Side-chain swaps in a minibinder against a TfoX/Sxy family protein

The starting design was an 82-residue helical minibinder, resting mainly by its third and fourth helices against a TfoX/Sxy family protein from Micrococcales. Structures and outcomes here are all predictions, with no affinity measurements behind them.

Target sequence: MELVDRVRAALPRAQERRMFGGTGFLVDGALACSVSPRGLLVRTGRELFAGLVRRPGVAPMVMGGRTSRGWVHVAPDALGDDASLREWVEVAVSAARAAG

Starting binder: DKAEEEEEEFLEDVEDFFKASGEARYTPVRVLKKKIEETDDDDKLLDYFEKLYMILDEAFKRKPDPKVADLLKRLTKIVQNQ

Structure prediction before any mutation:
Amino acid sequence: MELVDRVRAALPRAQERRMFGGTGFLVDGALACSVSPRGLLVRTGRELFAGLVRRPGVAPMVMGGRTSRGWVHVAPDALGDDASLREWVEVAVSAARAAG
Amino acid sequence: DKAEEEEEEFLEDVEDFFKASGEARYTPVRVLKKKIEETDDDDKLLDYFEKLYMILDEAFKRKPDPKVADLLKRLTKIVQNQ
Repeated sequence: MELVDRVRAALPRAQERRMFGGTGFLVDGALACSVSPRGLLVRTGRELFAGLVRRPGVAPMVMGGRTSRGWVHVAPDALGDDASLREWVEVAVSAARAAG
Repeated sequence: DKAEEEEEEFLEDVEDFFKASGEARYTPVRVLKKKIEETDDDDKLLDYFEKLYMILDEAFKRKPDPKVADLLKRLTKIVQNQ
């Protein structure tokens, strides 16, 4: 099962938007996570970022040469089991609601 | 550096495109450009790029234009850090 299908199953009420070469999932109008060939882009918020970014298979999001200290890329290898995916999706949803 | 210069050129080109095309979309683009320029290590940066992408995508769907297609590709490269 493709990663996007797994995320969709975990977020059946999220709005989906094709953007930046991937599929974004919006919660309450805010982007929570996005699926691309790179894996899962996850909103963490500033509070959780420092701890989560240090995990294996996790890297900070960099765009335009700037590190976004509220977003991480989670490699597909770190998302193999459904429990891991579910935990990351919960981080994304909580952070998106706090952003709103 | 090159990534910063590319982003600056992109933002100027987007603003110039909407300035020439009509005032209704120019104001939201200018506000987004200012927010992107002022944001340094902010978790809102991707939210601003998302909104800009939506404006460009809507403009392209309404009237296909090679300049808008180019701007969409350039924005995607910035977000993917390419």

The binder's Leu46 lay among target Phe20, Leu31, Met61, Met63 and Trp71, while its Tyr53, Leu75 and Val79 also met Phe20. Nearby, its Glu7, Asp41 and Asp47 formed salt bridges with target Arg66, Arg69 and Arg43, respectively. Each trial altered the incumbent, meaning the best binder so far.

Trial 1 changed leucine 45 to proline and isoleucine 78 to leucine, and the modelled interface deteriorated sharply. Position 45, in helix 3, lost its hold on target Met63 and Arg66, and position 78, in helix 4, lost a backbone hydrogen bond to target Gly64. Proline may have distorted the helix, though it was not tested alone.

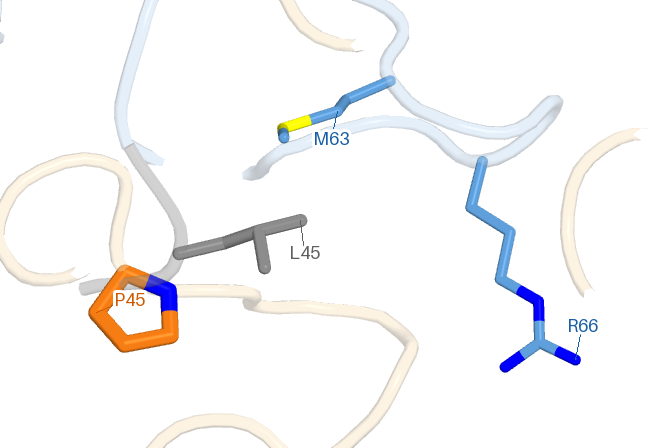
Leucine 45 to proline near target Met63 and Arg66, with the old side chain gray, the new one orange and target residues blue. Dashes in these pictures mark polar contacts in a single prediction; the text counts only contacts that most of the models share.

In trial 2, aspartate 43 to glutamate was expected to help. This helix 3 residue kept its backbone hydrogen bond to target Trp71 and added a salt bridge with target Arg43. The extra methylene probably brought the charge within reach. This became the incumbent.

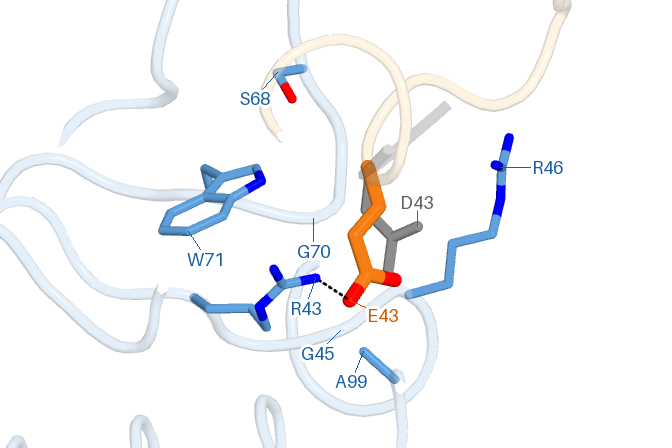
Aspartate 43 to glutamate, with target Arg43, Gly70 and Trp71.

Trial 3 combined leucine 45 to arginine with phenylalanine 60 to tyrosine, and the modelled interface improved. Arg45 hydrogen-bonded to the backbone of target Met63 and lay against target Arg66 despite their like charges. The binder's Asp42 replaced Glu7 as Arg66's salt-bridge partner, which perhaps eased the repulsion. Position 60 had no stable target contact before or after. Both swaps were carried forward, their shares unresolved.

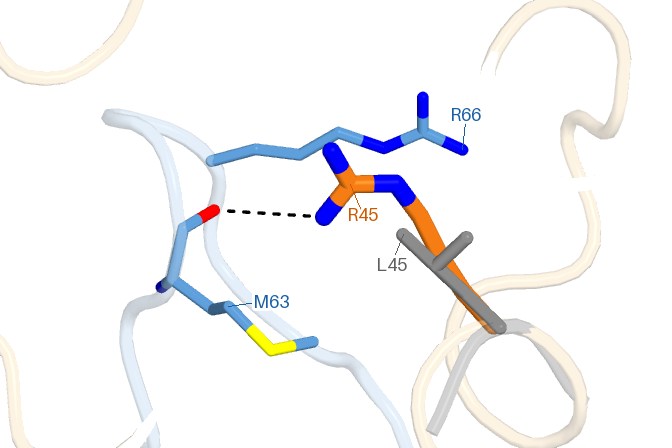
Leucine 45 to arginine, with target Met63 and Arg66.

Trial 4, methionine 54 to alanine, scored below the incumbent. The methionine had reached from helix 3 to target Arg17, and alanine made no lasting contact. A long, flexible side chain seems suited to covering the greasy stem of that arginine.

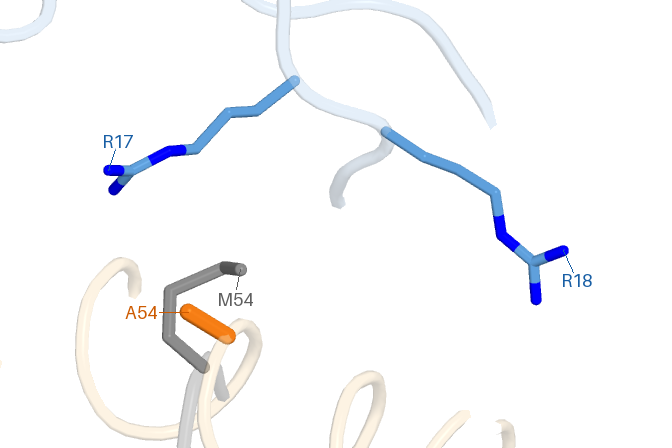
Methionine 54 to alanine, with target Arg17 and Arg18.

For trial 5, valine 31 to glutamate with glutamine 80 to phenylalanine, the predicted effect was negative. Phe80, in helix 4, traded a hydrogen bond to target Phe20's backbone for contacts with target Phe20, Ser36, Pro37, Arg38 and His73. However, the binder shifted, and its Asp42 lost its salt bridges to target Arg66 and Arg69. Position 31, in helix 2, stayed off the interface, and either swap could have caused the shift.

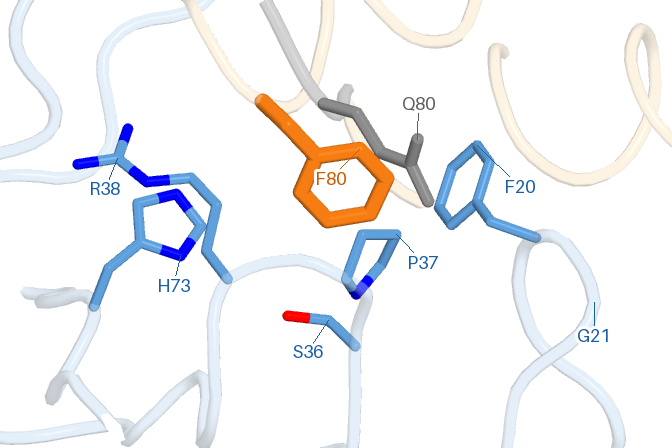
Glutamine 80 to phenylalanine, with target Phe20, Pro37, Arg38 and His73.

Trial 6 took aspartate 42 to glutamate and glutamate 43 to serine, and was predicted to weaken binding. Glu42 still touched target Arg66 and Ser68 but formed no salt bridges, and Ser43 could not pair with target Arg43. The start of helix 3 apparently needs well-placed negative charge.

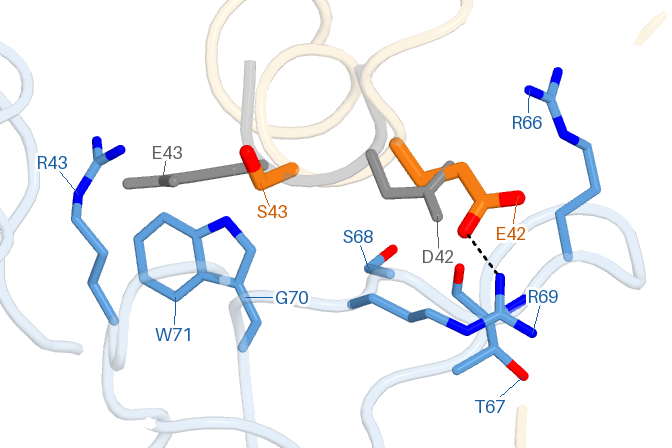
Aspartate 42 to glutamate and glutamate 43 to serine, with target Arg43, Arg66 and Arg69.

Changing aspartate 47 to tryptophan and glutamate 50 to methionine in trial 7 was expected to hurt badly. Trp47 gave up the salt bridge with target Arg43 and found nothing in return, while Met50 kept target Met19 but lost Phe20. The missing charge is a plausible cause, though the swaps came together.

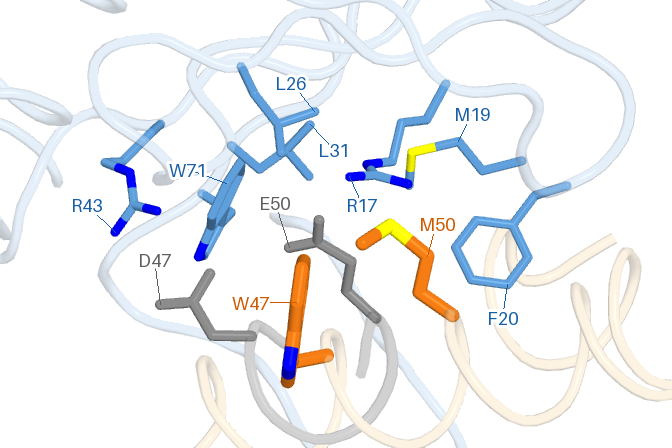
Aspartate 47 to tryptophan and glutamate 50 to methionine, with target Met19, Phe20 and Arg43.

With glutamate 43 to asparagine and glutamine 80 to arginine, trial 8 scored below the incumbent. Neutral Asn43 only grazed target Arg43 and Trp71, where glutamate had made a salt bridge and a backbone hydrogen bond. Arg80 lost the hydrogen bond to target Phe20. Either loss could have mattered.

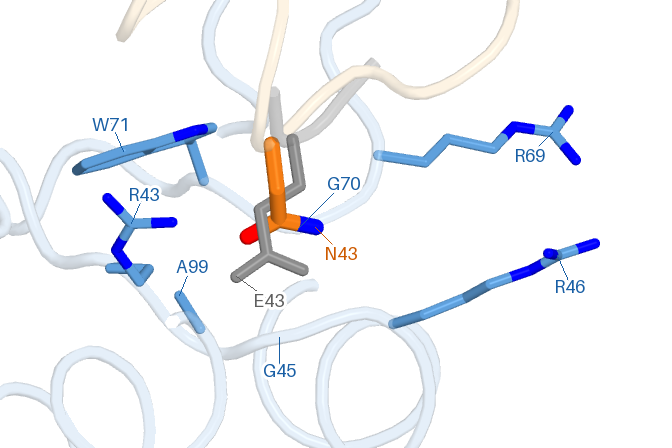
Glutamate 43 to asparagine, with target Arg43, Arg69 and Trp71.

Trial 9, glutamate 7 to alanine plus glutamate 50 to alanine, left the modelled interface about as good as before. Ala7, in helix 1, eased away from target Gly64. Ala50 still met target Met19 and Phe20, and the binder's Tyr53 gained contacts with target Arg18 and Gly21. Neither acid appeared essential, but the incumbent stayed.

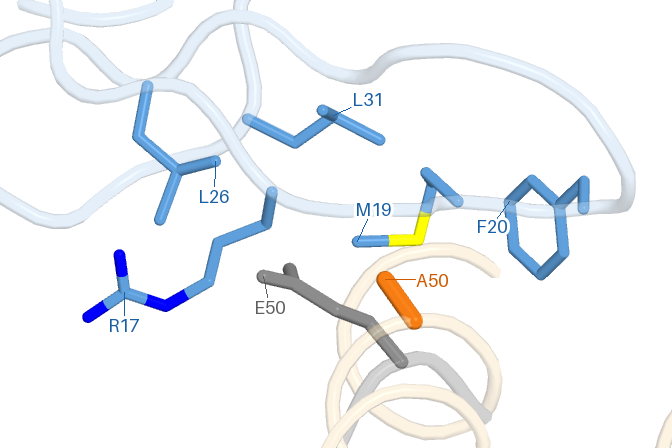
Glutamate 50 to alanine, with target Met19 and Phe20.

Trial 10 paired glutamate 43 to glutamine with leucine 46 to phenylalanine, and the predicted effect was strongly negative. Phe46 kept leucine's hydrophobic partners and added target Leu31. Gln43, similar to glutamate in size but uncharged, lost the salt bridge to target Arg43 and the backbone bonds to target Arg69 and Trp71.

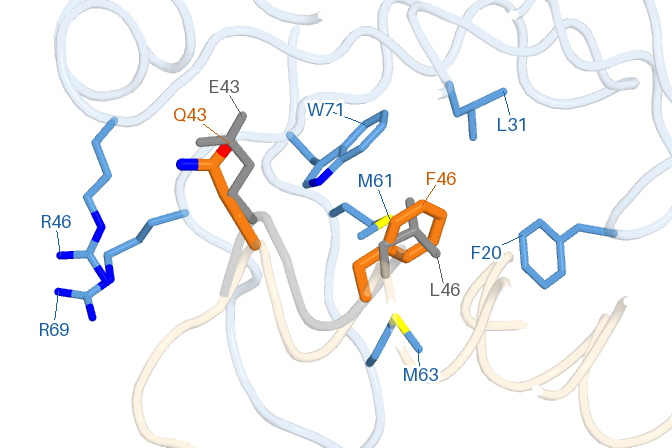
Leucine 46 to phenylalanine and glutamate 43 to glutamine, with target Phe20, Leu31, Arg69 and Trp71.

In trial 11, glutamate 43 to glutamine with valine 79 to isoleucine scored far below the incumbent. Ile79 met target Phe20 and Met63 just as valine had, while Gln43 again lost its polar bonds. As the swap shared with trial 10, glutamine is the likelier cause in both.

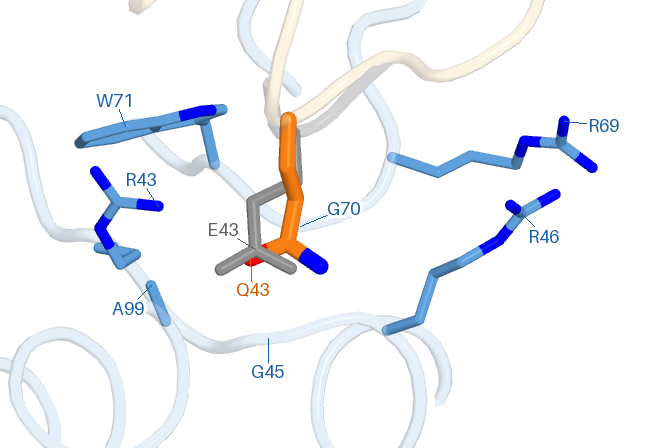
Glutamate 43 to glutamine, with target Arg43, Arg69 and Trp71.

Trial 12, aspartate 40 to alanine and leucine 46 to histidine, was predicted to weaken binding greatly. Loop position 40 only skimmed the target's arginines in either form. His46 stayed against target Met61, Met63 and Trp71 but lost Phe20. Burying a polar ring among these hydrophobic residues may have been costly.

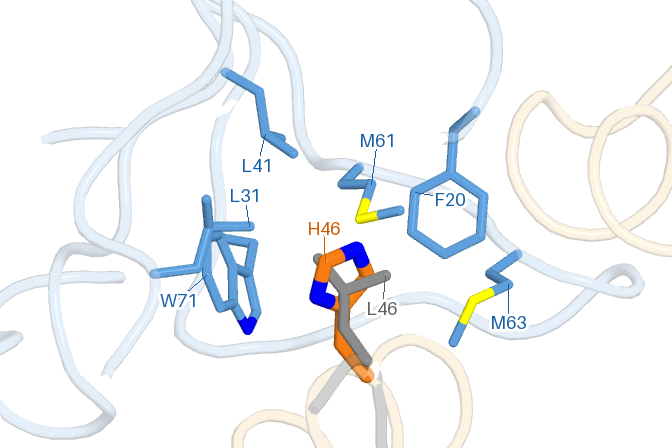
Leucine 46 to histidine, with target Phe20, Met61, Met63 and Trp71.

Aspartate 40 to serine and isoleucine 78 to leucine, in trial 13, scored level with the incumbent and were not kept. Ser40 remained peripheral, and Leu78 settled against target Met63, which isoleucine had only brushed. This tolerance points toward proline in trial 1 and histidine in trial 12 as the damaging swaps.

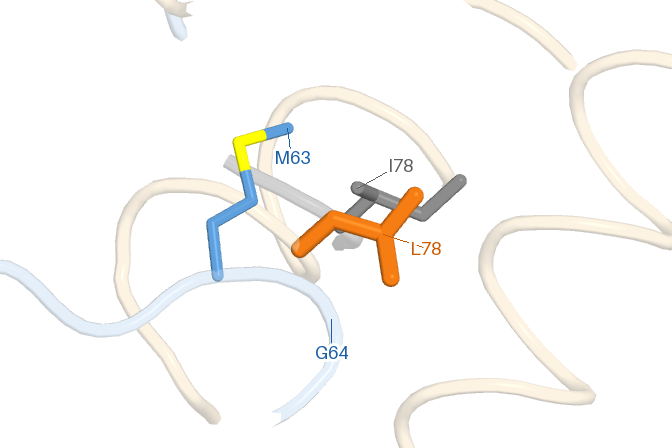
Isoleucine 78 to leucine, with target Met63 and Gly64.

For trial 14, glutamate 7 to lysine, the predicted effect was neutral. Lys7 lost the contact with target Gly64, yet even reversing the charge left the incumbent standing without a clear difference, suggesting that this position contributed little.

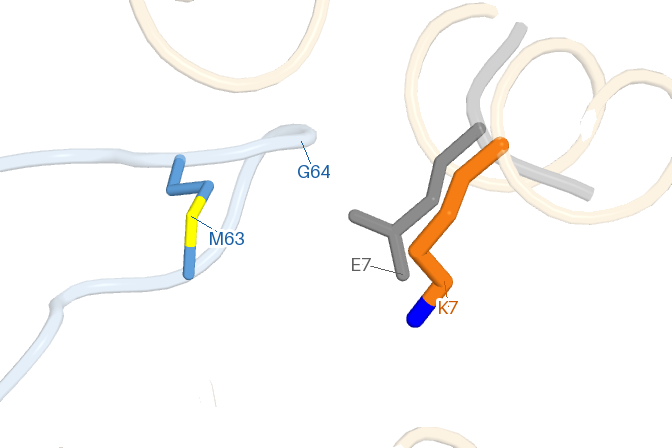
Glutamate 7 to lysine, with target Met63 and Gly64.

Trial 15 joined glutamate 50 to alanine with glutamine 80 to phenylalanine, and was predicted to strengthen binding. Phe80 exchanged glutamine's hydrogen bond for contact with target Arg38 and Met61, both reasonable partners for an aromatic ring. Ala50 held target Met19 and Phe20, and the binder's Tyr53 again reached target Arg18 and Gly21. Each swap had appeared earlier with another partner and no gain, so the benefit may depend on the combination. Both entered the incumbent.

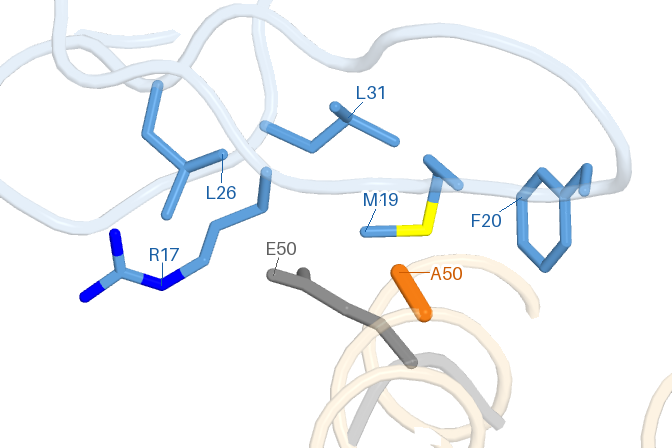
Glutamate 50 to alanine, with target Met19 and Phe20.

With leucine 75 to tryptophan in trial 16, the modelled interface deteriorated severely. Leucine had only brushed target Phe20 from helix 4, and tryptophan had no regular target contact. The binder's Leu46 lost Phe20 and its Ala50 lost target Met19, so the bulky ring may have disturbed how the helices fit together.

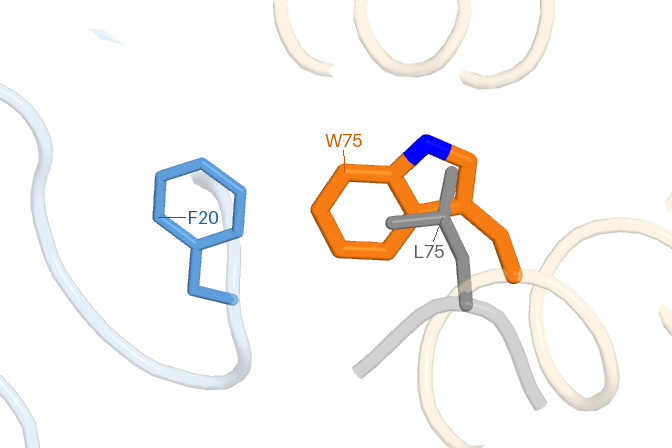
Leucine 75 to tryptophan, with target Phe20.

Trial 17, aspartate 47 to glycine, was expected to hurt. The salt bridge to target Arg43 disappeared, as it had with tryptophan. That common loss suggests the acid matters, although glycine may also have loosened helix 3.

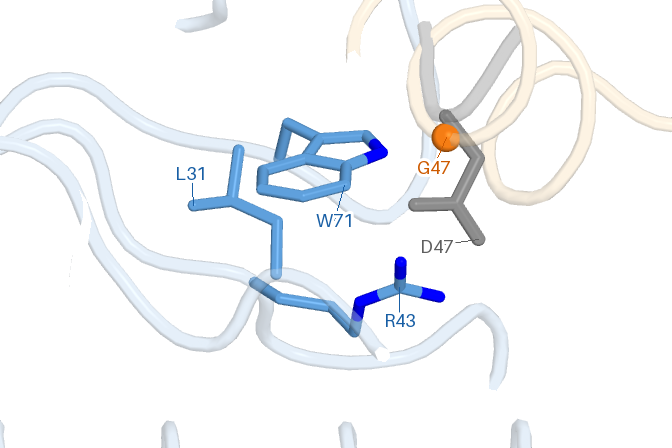
Aspartate 47 to glycine, with target Arg43 and Trp71.

In trial 18, leucine 46 to glycine scored about the same as the incumbent and was not adopted. Leucine had touched target Phe20, Met61, Met63, Ser68 and Trp71, whereas glycine merely grazed Met63 and Trp71. The binder's Phe49 picked up Phe20, but the contacts do not really explain why so large a deletion was tolerated.

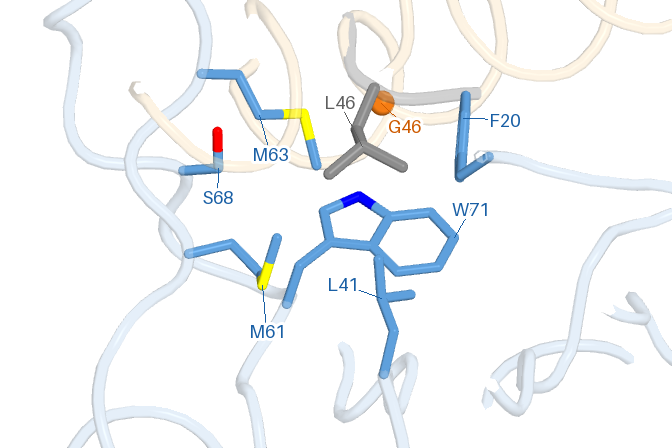
Leucine 46 to glycine, with target Phe20, Met61, Met63 and Trp71.

The best design overall came from trial 15. It carried Glu43, Arg45, Ala50, Tyr60 and Phe80, scored far above the start, and had a confidently predicted interface.

Final binder: DKAEEEEEEFLEDVEDFFKASGEARYTPVRVLKKKIEETDDDEKRLDYFAKLYMILDEAYKRKPDPKVADLLKRLTKIVFNQ

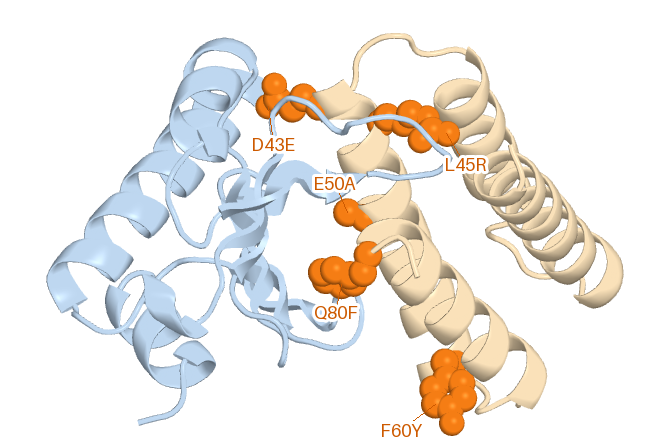
The final complex, with the target pale blue, the binder pale orange and side chains that differ from the start as orange spheres.

Against this target, the predictions favor acids along the start of binder helix 3: glutamate at 43 and aspartate at 47 for target Arg43, and probably aspartate at 42 for target Arg66 and Arg69. Every trial that removed the charge at 43 or 47 scored lower.

They also favor covering target Met19, Phe20, Met61 and Met63, done here by binder Leu46, Phe49, Ala50, Tyr53 and Val79, with a long side chain like Met54 reaching target Arg17. Arg45 was favored together with Tyr60, and Phe80 together with Ala50. Binder positions 7, 40 and 78 looked tolerant, and 46 even accepted glycine. The swaps to avoid are tryptophan at 75 and, on evidence from paired changes, proline at 45 and histidine at 46.